Researcher: The target is an S1C family serine protease from Anaerotignum, possibly just one domain of it. The site mixes greasy side chains, charged groups and strand backbone, so a binder has to cover nonpolar surface without leaving polar groups unpartnered.

Target sequence: VAQDLLEDGTVTTPYIGIMGTSITSENVSLYKLPVGALIVEVTEGGPAAQAGIQAGDIITEFNGKTVMDMDSLSELVKETEIGQTVSVHIIRNGEKGMDLQLTIQDKNA

Starting binder, an 85-residue minibinder: NDEDEEDDDEEELAEIARLIRKLLELIKDYKRNGNDEAIRKFLRSLSKSQIANIIIELYLKYRLENADSDVKLALKFLKAYLKSV

Predicted complex (target, then binder):
Amino acid sequence: VAQDLLEDGTVTTPYIGIMGTSITSENVSLYKLPVGALIVEVTEGGPAAQAGIQAGDIITEFNGKTVMDMDSLSELVKETEIGQTVSVHIIRNGEKGMDLQLTIQDKNA
Amino acid sequence: NDEDEEDDDEEELAEIARLIRKLLELIKDYKRNGNDEAIRKFLRSLSKSQIANIIIELYLKYRLENADSDVKLALKFLKAYLKSV
Repeated sequence: VAQDLLEDGTVTTPYIGIMGTSITSENVSLYKLPVGALIVEVTEGGPAAQAGIQAGDIITEFNGKTVMDMDSLSELVKETEIGQTVSVHIIRNGEKGMDLQLTIQDKNA
Repeated sequence: NDEDEEDDDEEELAEIARLIRKLLELIKDYKRNGNDEAIRKFLRSLSKSQIANIIIELYLKYRLENADSDVKLALKFLKAYLKSV
């Protein structure tokens, strides 16, 4: 049973404020892109926006671990704590990657 | 008629291109008549994999700031569709 209970604020949900799609091994072959999470939209004012993540970025590492798709990114986000600052590695414009610092927020806050 | 594995990739790219051309034609119709129903119906007809491939292809070809206004509008509809599902 899904328990997305948001009424009392005692349930915290780490989030980074992005919408994206997966770049899989099939896409790598077609486009010569890294495997990872392609960012399609960034929530204004959210953790990703504050970290400098932009639409078109590909997240390939999160908190020192490899991001292989959106599901793996989601799992890594769930493992963080509110207020934790993590390193996020992105590829932008097909260029050499860069590291950004992102502070986890509570989706319910 | 099966040559090798490279034919599969080429056919998949051709199908993605066809879907993008269809989407862009619907965008042009929308710009002329303001009716987005055909776009919404088209997007609902696509699999999750097809939607992902269209988005990836559009971002690959149009990552530059100067992307065509039709492509920008197509991406706007694709983003809205992703939020709705």

Modeller: All the structures and binding outcomes here are computed predictions, not laboratory measurements. At the start, the binder's first and third helices lie against the target's helical patch around Leu30 and Tyr31, while residues near its C-terminus reach target Met19, Val40 and Glu41. Each round is compared with the baseline, the best design so far.

Researcher: Does L60I, in the binder's third helix, tighten or loosen the modelled complex?

Modeller: Neither; it is about unchanged. Binder Leu60 packs against target Tyr31 and Leu33, whereas isoleucine, which branches closer to the backbone, keeps only Tyr31. The Leu33 contact seems dispensable, and the baseline stays.

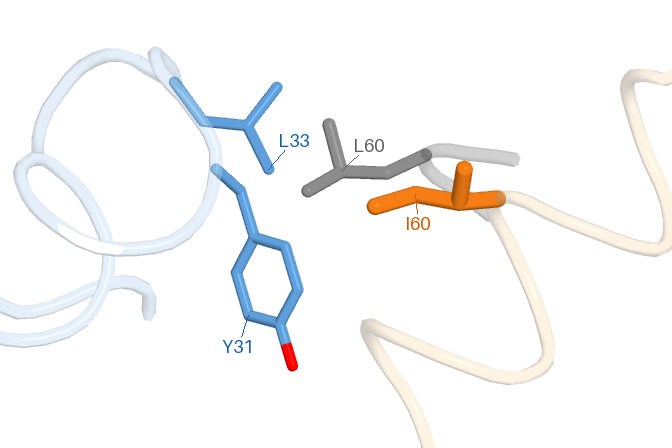
L60I beside target Tyr31 and Leu33, with the old side chain gray, the new one orange and target residues blue. Dashes in these pictures mark polar contacts in a single prediction; the discussion ignores those that don't recur across predictions.

Researcher: Is D9N, in the first helix, a gain or a loss for binding?

Modeller: Seemingly a wash in the prediction. Binder Asp9 rests on target Leu30. Asparagine keeps that contact, drops the charge and hydrogen-bonds to target Ser29. The new bond may merely replace one to water, and the mutation is not kept.

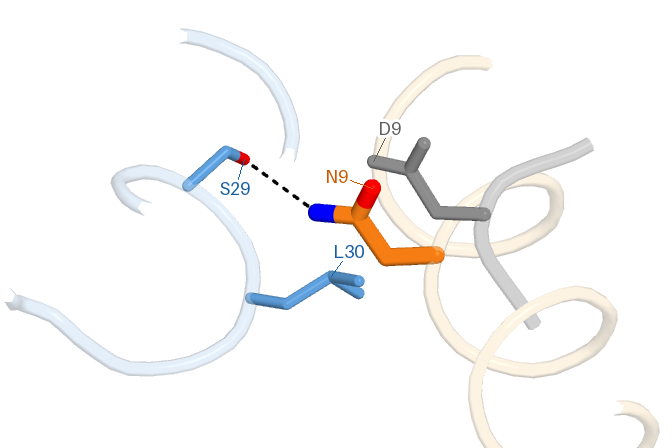
D9N with target Ser29 and Leu30.

Researcher: What verdict would you give L13H and L60H together?

Modeller: Neutral; predicted binding is flat. Like the leucine before it, binder His13 lies against target Leu30 and Tyr31, and it adds a hydrogen bond to Tyr31. Binder His60 keeps Tyr31 but loses target Leu33. The patch appears to tolerate polar rings, although opposing effects could be cancelling. Neither is retained.

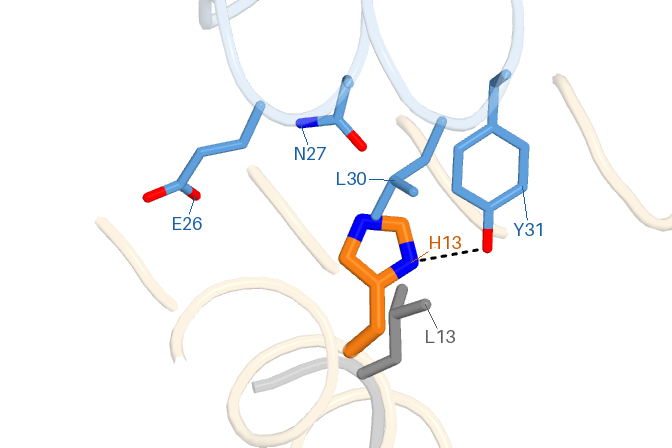
L13H near target Glu26, Asn27, Leu30 and Tyr31.

Researcher: Is the variant with A52G and K79D a weaker or stronger partner?

Modeller: Weaker, the model suggests, so both are dropped. Binder Ala52, in the third helix, only grazes target Thr21. Binder Lys79, in the fourth, packs against target Met19 and Val40 and hydrogen-bonds to the Val40 backbone. The variant cannot be placed reliably. Glycine may destabilise the helix, or aspartate may repel nearby target Glu41, but the two effects cannot be separated.

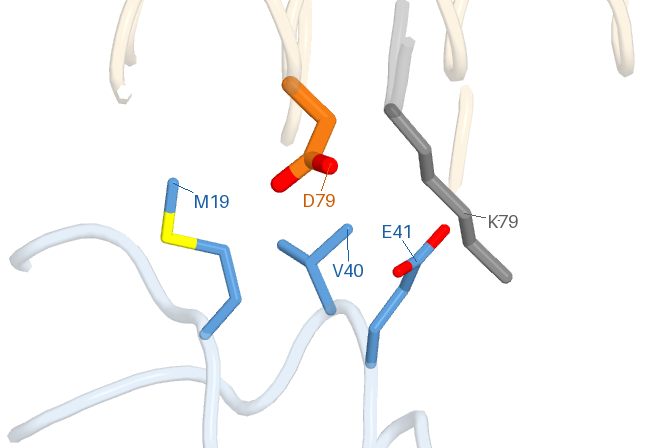
K79D with target Met19, Val40 and Glu41.

Researcher: If E12F were the only difference from the baseline, would binding remain the same?

Modeller: Yes, it is predicted to stay about level. Binder Glu12, in the first helix, touches target Leu30 and sits near the like-charged target Glu26. Phenylalanine would remove that repulsion, yet no benefit shows. Its placement is too uncertain to explain why, and glutamate stays.

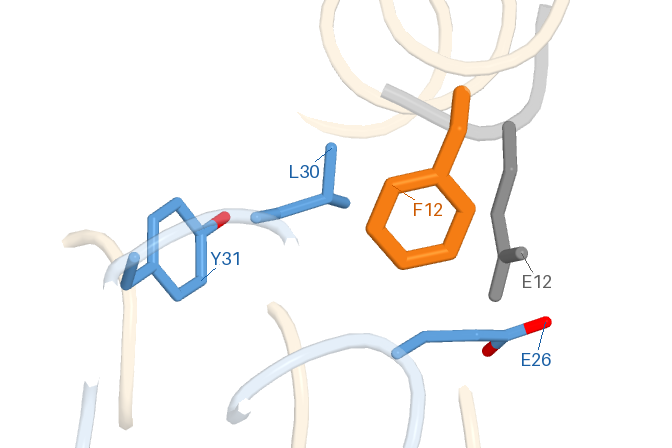
E12F near target Glu26, Leu30 and Tyr31.

Researcher: Would I16V, in the same helix, bind more weakly than the baseline or more strongly?

Modeller: Probably neither; the computed binding is roughly equal. Binder Ile16 just brushes target Leu30 and Tyr31, and the smaller valine brushes only Tyr31. There seems little to lose at this fringe, and the baseline holds.

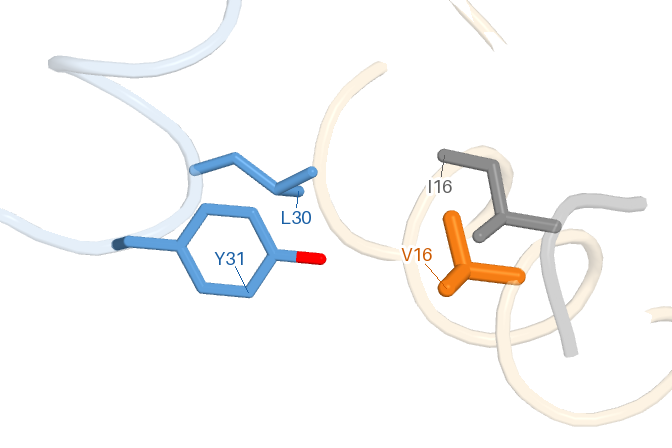
I16V beside target Leu30 and Tyr31.

Researcher: In the model, does K79R tighten or loosen the complex?

Modeller: Neither, to any clear degree. Arginine keeps the positive charge and the packing on target Val40, but gives up lysine's contact with target Met19 and its hydrogen bond to the Val40 backbone. Those interactions look replaceable. Lysine remains.

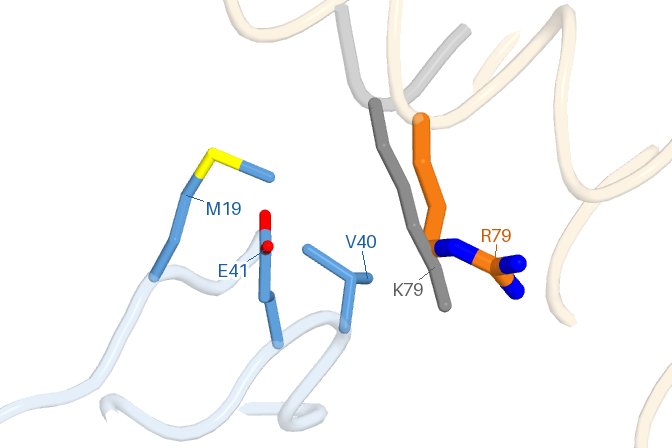
K79R with target Met19, Val40 and Glu41.

Researcher: Do you see L60T as a gain or a loss?

Modeller: Seemingly neither, as modelled, so it is set aside. The small, polar threonine keeps target Leu33 and loses Tyr31, the reverse of isoleucine and histidine. Apparently binder position 60 can spare either contact.

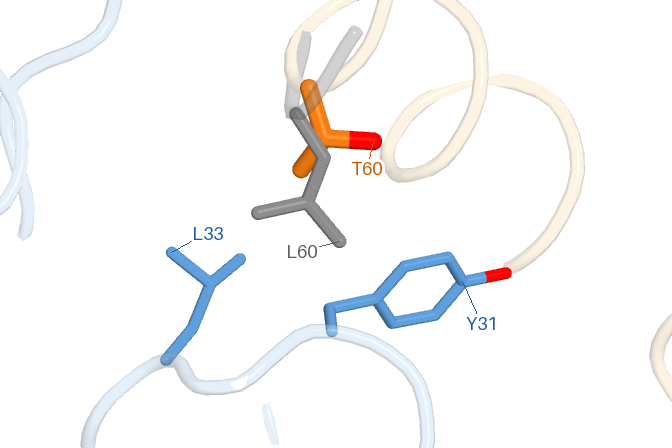
L60T beside target Tyr31 and Leu33.

Researcher: What is the verdict on Y59Q, in the third helix?

Modeller: Neutral; expected binding barely moves. Binder Tyr59 hydrogen-bonds to the backbone of target Val40 and packs against target Ala55 and Gly56. Glutamine's amide preserves the bond but not the packing, and binder Leu60 also slips off target Tyr31. The aromatic ring seems inessential, though the baseline keeps it.

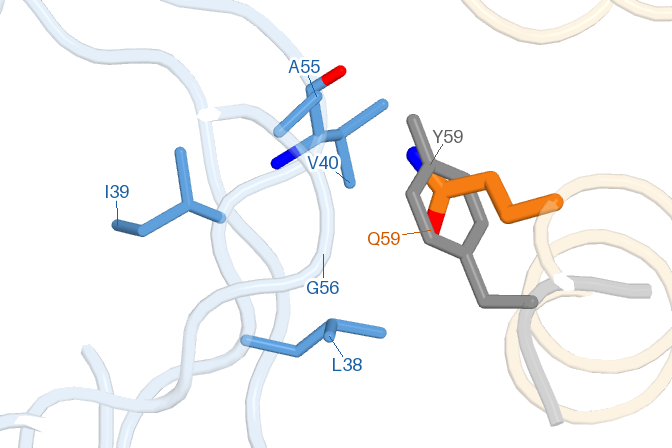
Y59Q with target Leu38, Ile39, Val40, Ala55 and Gly56.

Researcher: Does E57H, in that helix too, make a weaker or stronger partner?

Modeller: Apparently neither, by prediction. Binder Glu57 lies against target Tyr31 and hydrogen-bonds to it. Histidine could in principle do both, but the model gives it no dependable position, so the contacts cannot explain the tie. It is not adopted.

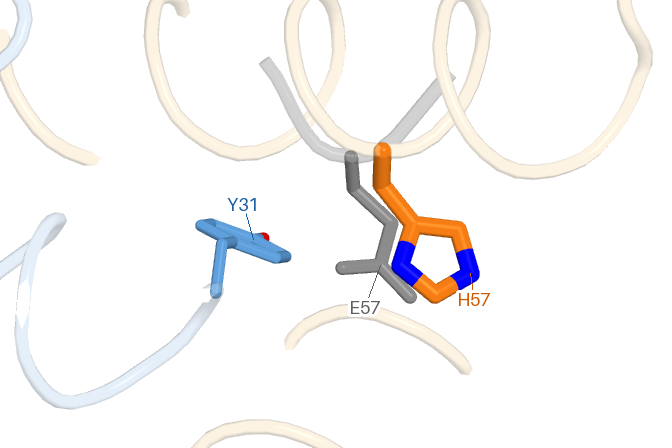
E57H beside target Tyr31.

Researcher: With I56F as the only change, would binding stay the same?

Modeller: Yes, approximately, in the model. Binder Ile56, also in the third helix, nestles among target Asn27, Tyr31 and Leu38. Phenylalanine is hydrophobic too but bulkier, and how it would fit is unresolved. We still have the starting design as the baseline.

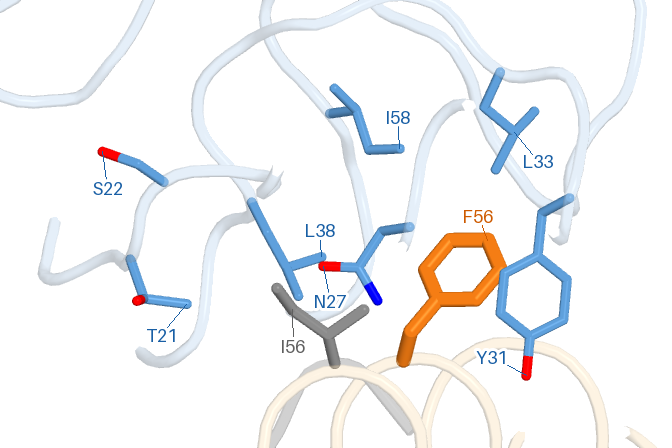
I56F among target Thr21, Ser22, Asn27, Tyr31, Leu33, Leu38 and Ile58.

Researcher: Would K83H, in the binder's C-terminal strand, bind more weakly or more strongly?

Modeller: Far more strongly, the prediction says, and it becomes the baseline. Binder Lys83 packs on target Met19 and forms a salt bridge with target Glu41. His83 instead lies against target Met70 and Asp71, and its backbone hydrogen-bonds to the backbone of target Gly20.

Other contacts shift too. Binder Lys79 takes over the bridge to Glu41, binder Tyr59 hydrogen-bonds to the backbone of target Ala55 and Gly56, and binder Glu12 is no longer close to target Glu26. Lysine has the same backbone groups as histidine, so I infer that the new side chain favours a position in which the tail can pair with the target's strand.

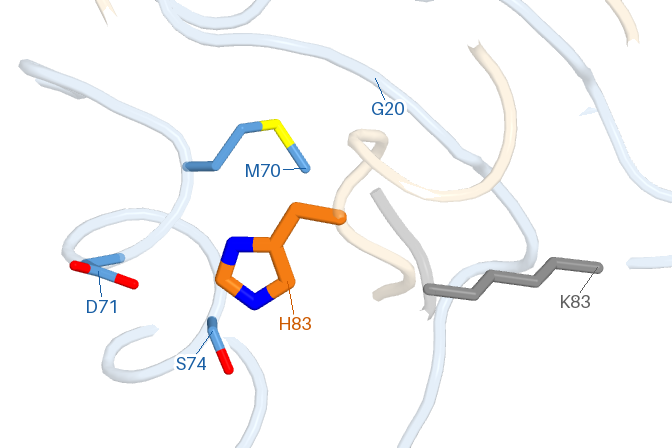
K83H with target Gly20, Met70, Asp71 and Ser74, the old binder laid onto the new pose.

Researcher: Does V85A, at the end of that strand, tighten or loosen the modelled complex?

Modeller: It loosens it greatly and is rejected. In the baseline, binder Val85 packs among target Ile16, Ile18, Met70, Ser74 and Val77, while its backbone hydrogen-bonds to that of target Gly17 and Ile18. The alanine variant has no trustworthy pose. A lone methyl probably underfills this largely nonpolar pocket, and alanine suits strands less well than valine.

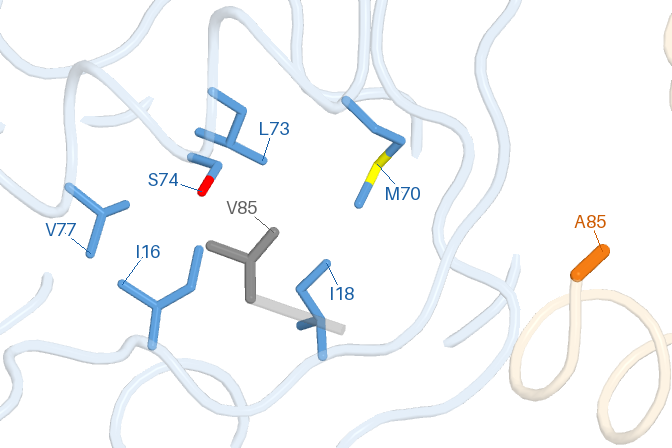
V85A laid onto the earlier design's pose, with target Ile16, Ile18, Met70, Leu73, Ser74 and Val77.

Researcher: And is V85Q a gain or a loss?

Modeller: Seemingly a large loss in predicted binding, again without a settled pose. Glutamine has more bulk, but it would bring a polar amide among hydrocarbon side chains. Taken with alanine, this suggests that the pocket needs both valine's branched shape and its greasiness. Valine stays.

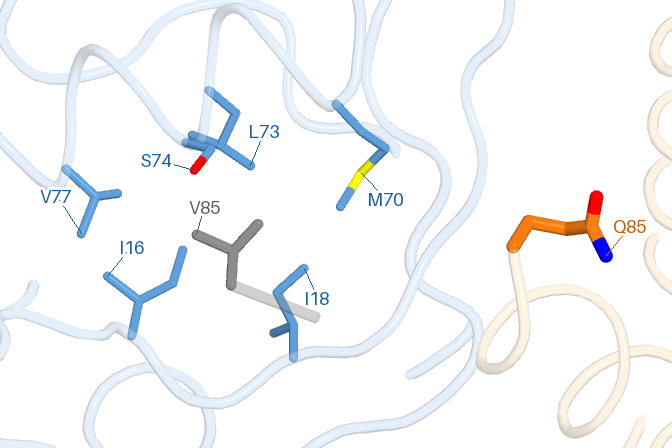
V85Q laid onto the earlier design's pose, with target Ile16, Ile18, Met70, Leu73, Ser74 and Val77.

Researcher: What verdict would you give K79Y?

Modeller: Neutral; computed binding is about flat. Binder Lys79 now packs against target Met19 and Glu41 and bridges to the latter's charge. Tyrosine only skims them and cannot form a salt bridge, so that ion pair seems to contribute little, perhaps because water competes for it. The baseline is unchanged.

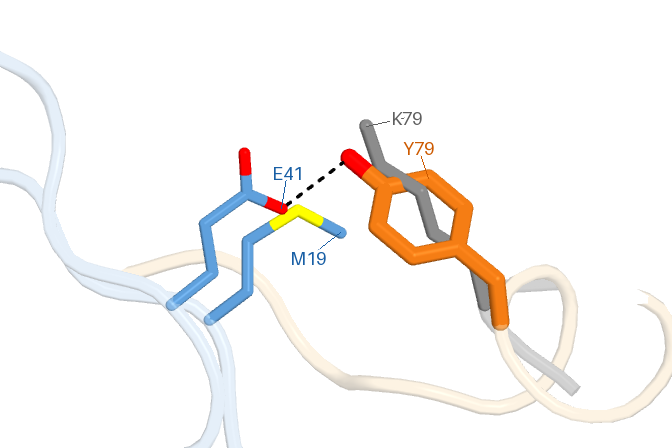
K79Y beside target Met19 and Glu41.

Researcher: Is N53E, in the third helix, a weaker or stronger partner?

Modeller: Apparently neither, in the model. Binder Asn53 hydrogen-bonds to target Asn27 and, through its backbone, to target Tyr31. Glutamate keeps only the backbone bond, while binder Tyr59 gains packing on target Val40. The Asn27 bond is either minor or compensated, and asparagine is retained.

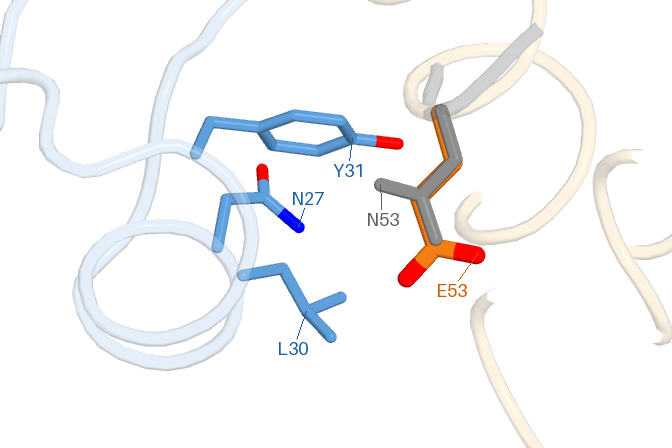
N53E near target Asn27, Leu30 and Tyr31.

Researcher: If Y59M were the only difference from the baseline, would binding remain the same?

Modeller: No, it is predicted to increase, and Y59M joins K83H in the baseline. Binder Tyr59 packs against target Ala55 and Gly56 and hydrogen-bonds to their backbone. Methionine gives up those bonds and settles against target Leu38, Val40 and Ala55, while binder Lys79 loses contact with target Met19.

A flexible, nonpolar chain plausibly fits this hydrophobic strand surface better than a rigid ring does. Glutamine, similarly flexible but polar, brought no predicted gain, which agrees, although it was tried on the earlier baseline.

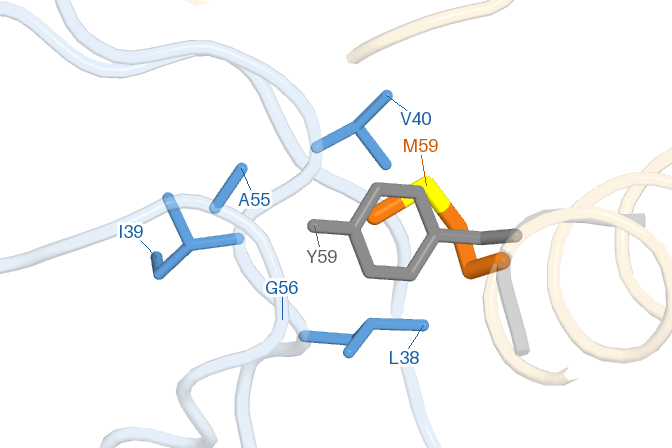
Y59M with target Leu38, Ile39, Val40, Ala55 and Gly56.

Researcher: Would N1S with A52R bind more weakly than the baseline or more strongly?

Modeller: More strongly, most likely, according to the model, and both are carried forward. Binder position 1, in a loop, has no lasting target contact as asparagine or serine. Where binder Ala52 grazes target Thr21, the longer arginine also brushes target Ser22, Thr24 and Asn27. Binder Glu57 regains a hydrogen bond to target Tyr31. Such light contacts do not clearly explain the gain, and neither mutation can be credited alone.

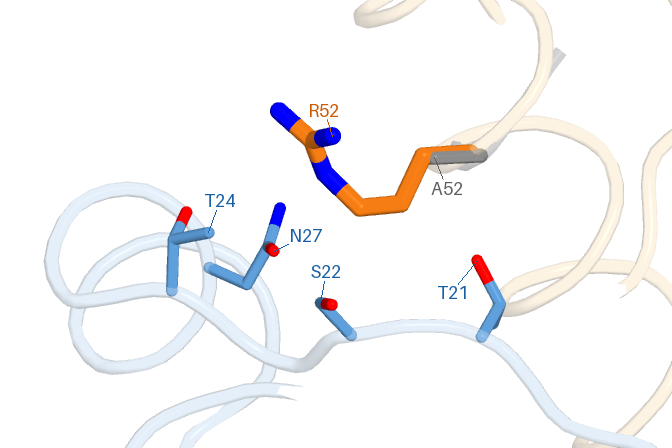
A52R with target Thr21, Ser22, Thr24 and Asn27.

Researcher: Does K72R, in the fourth helix, tighten or loosen the modelled complex?

Modeller: Neither; it stays much the same. The charge is conserved, and neither side chain holds a steady contact with the target, so there is little reason to expect a change. Lysine is kept.

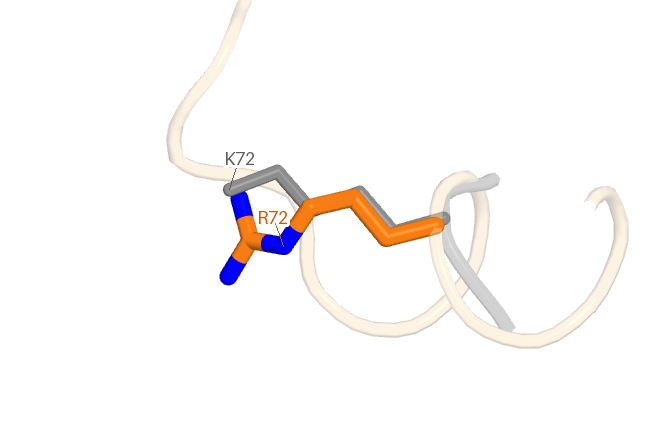
K72R, with no target residue close enough to be drawn.

Researcher: Which design is best overall?

Modeller: The one carrying N1S, A52R, Y59M and K83H. It is predicted to bind far better than the start, and its interface is modelled with confidence.

Final binder: SDEDEEDDDEEELAEIARLIRKLLELIKDYKRNGNDEAIRKFLRSLSKSQIRNIIIELMLKYRLENADSDVKLALKFLKAYLHSV

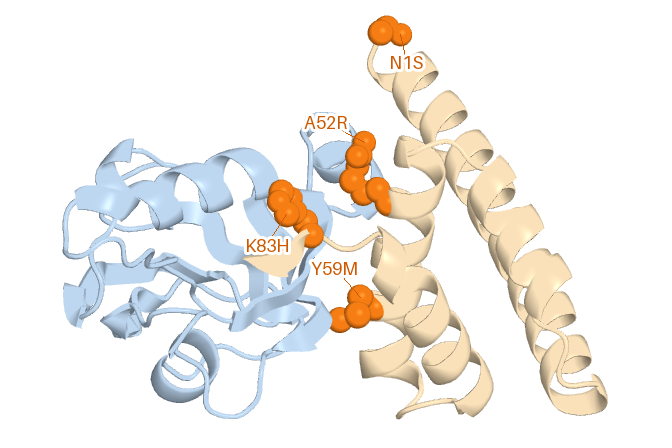
The whole final complex, with the target pale blue, the binder pale orange and the side chains that differ from the start as orange spheres.

Researcher: So what does this target want from a binder?

Modeller: The predictions chiefly favour a C-terminal strand that pairs with the backbone of target Gly17, Ile18 and Gly20. Binder position 85 wants a branched, nonpolar side chain like valine against target Ile16, Ile18 and Val77. At binder position 83, histidine against target Met70 and Asp71 is preferred to lysine. Binder position 59 does best with a flexible, hydrophobic methionine on target Leu38, Val40 and Ala55. Binder Arg52 is supported only in company with Ser1.

Binder Leu13 and Ile56 cover the target's Leu30 and Tyr31 patch, where substitutions leave predicted binding largely unchanged. Extra hydrogen bonds there bring no clear benefit, and the salt bridge from binder Lys79 looks optional. The predictions argue most strongly against shrinking binder Val85 or making it polar, and also against combining glycine at binder position 52 with aspartate at 79.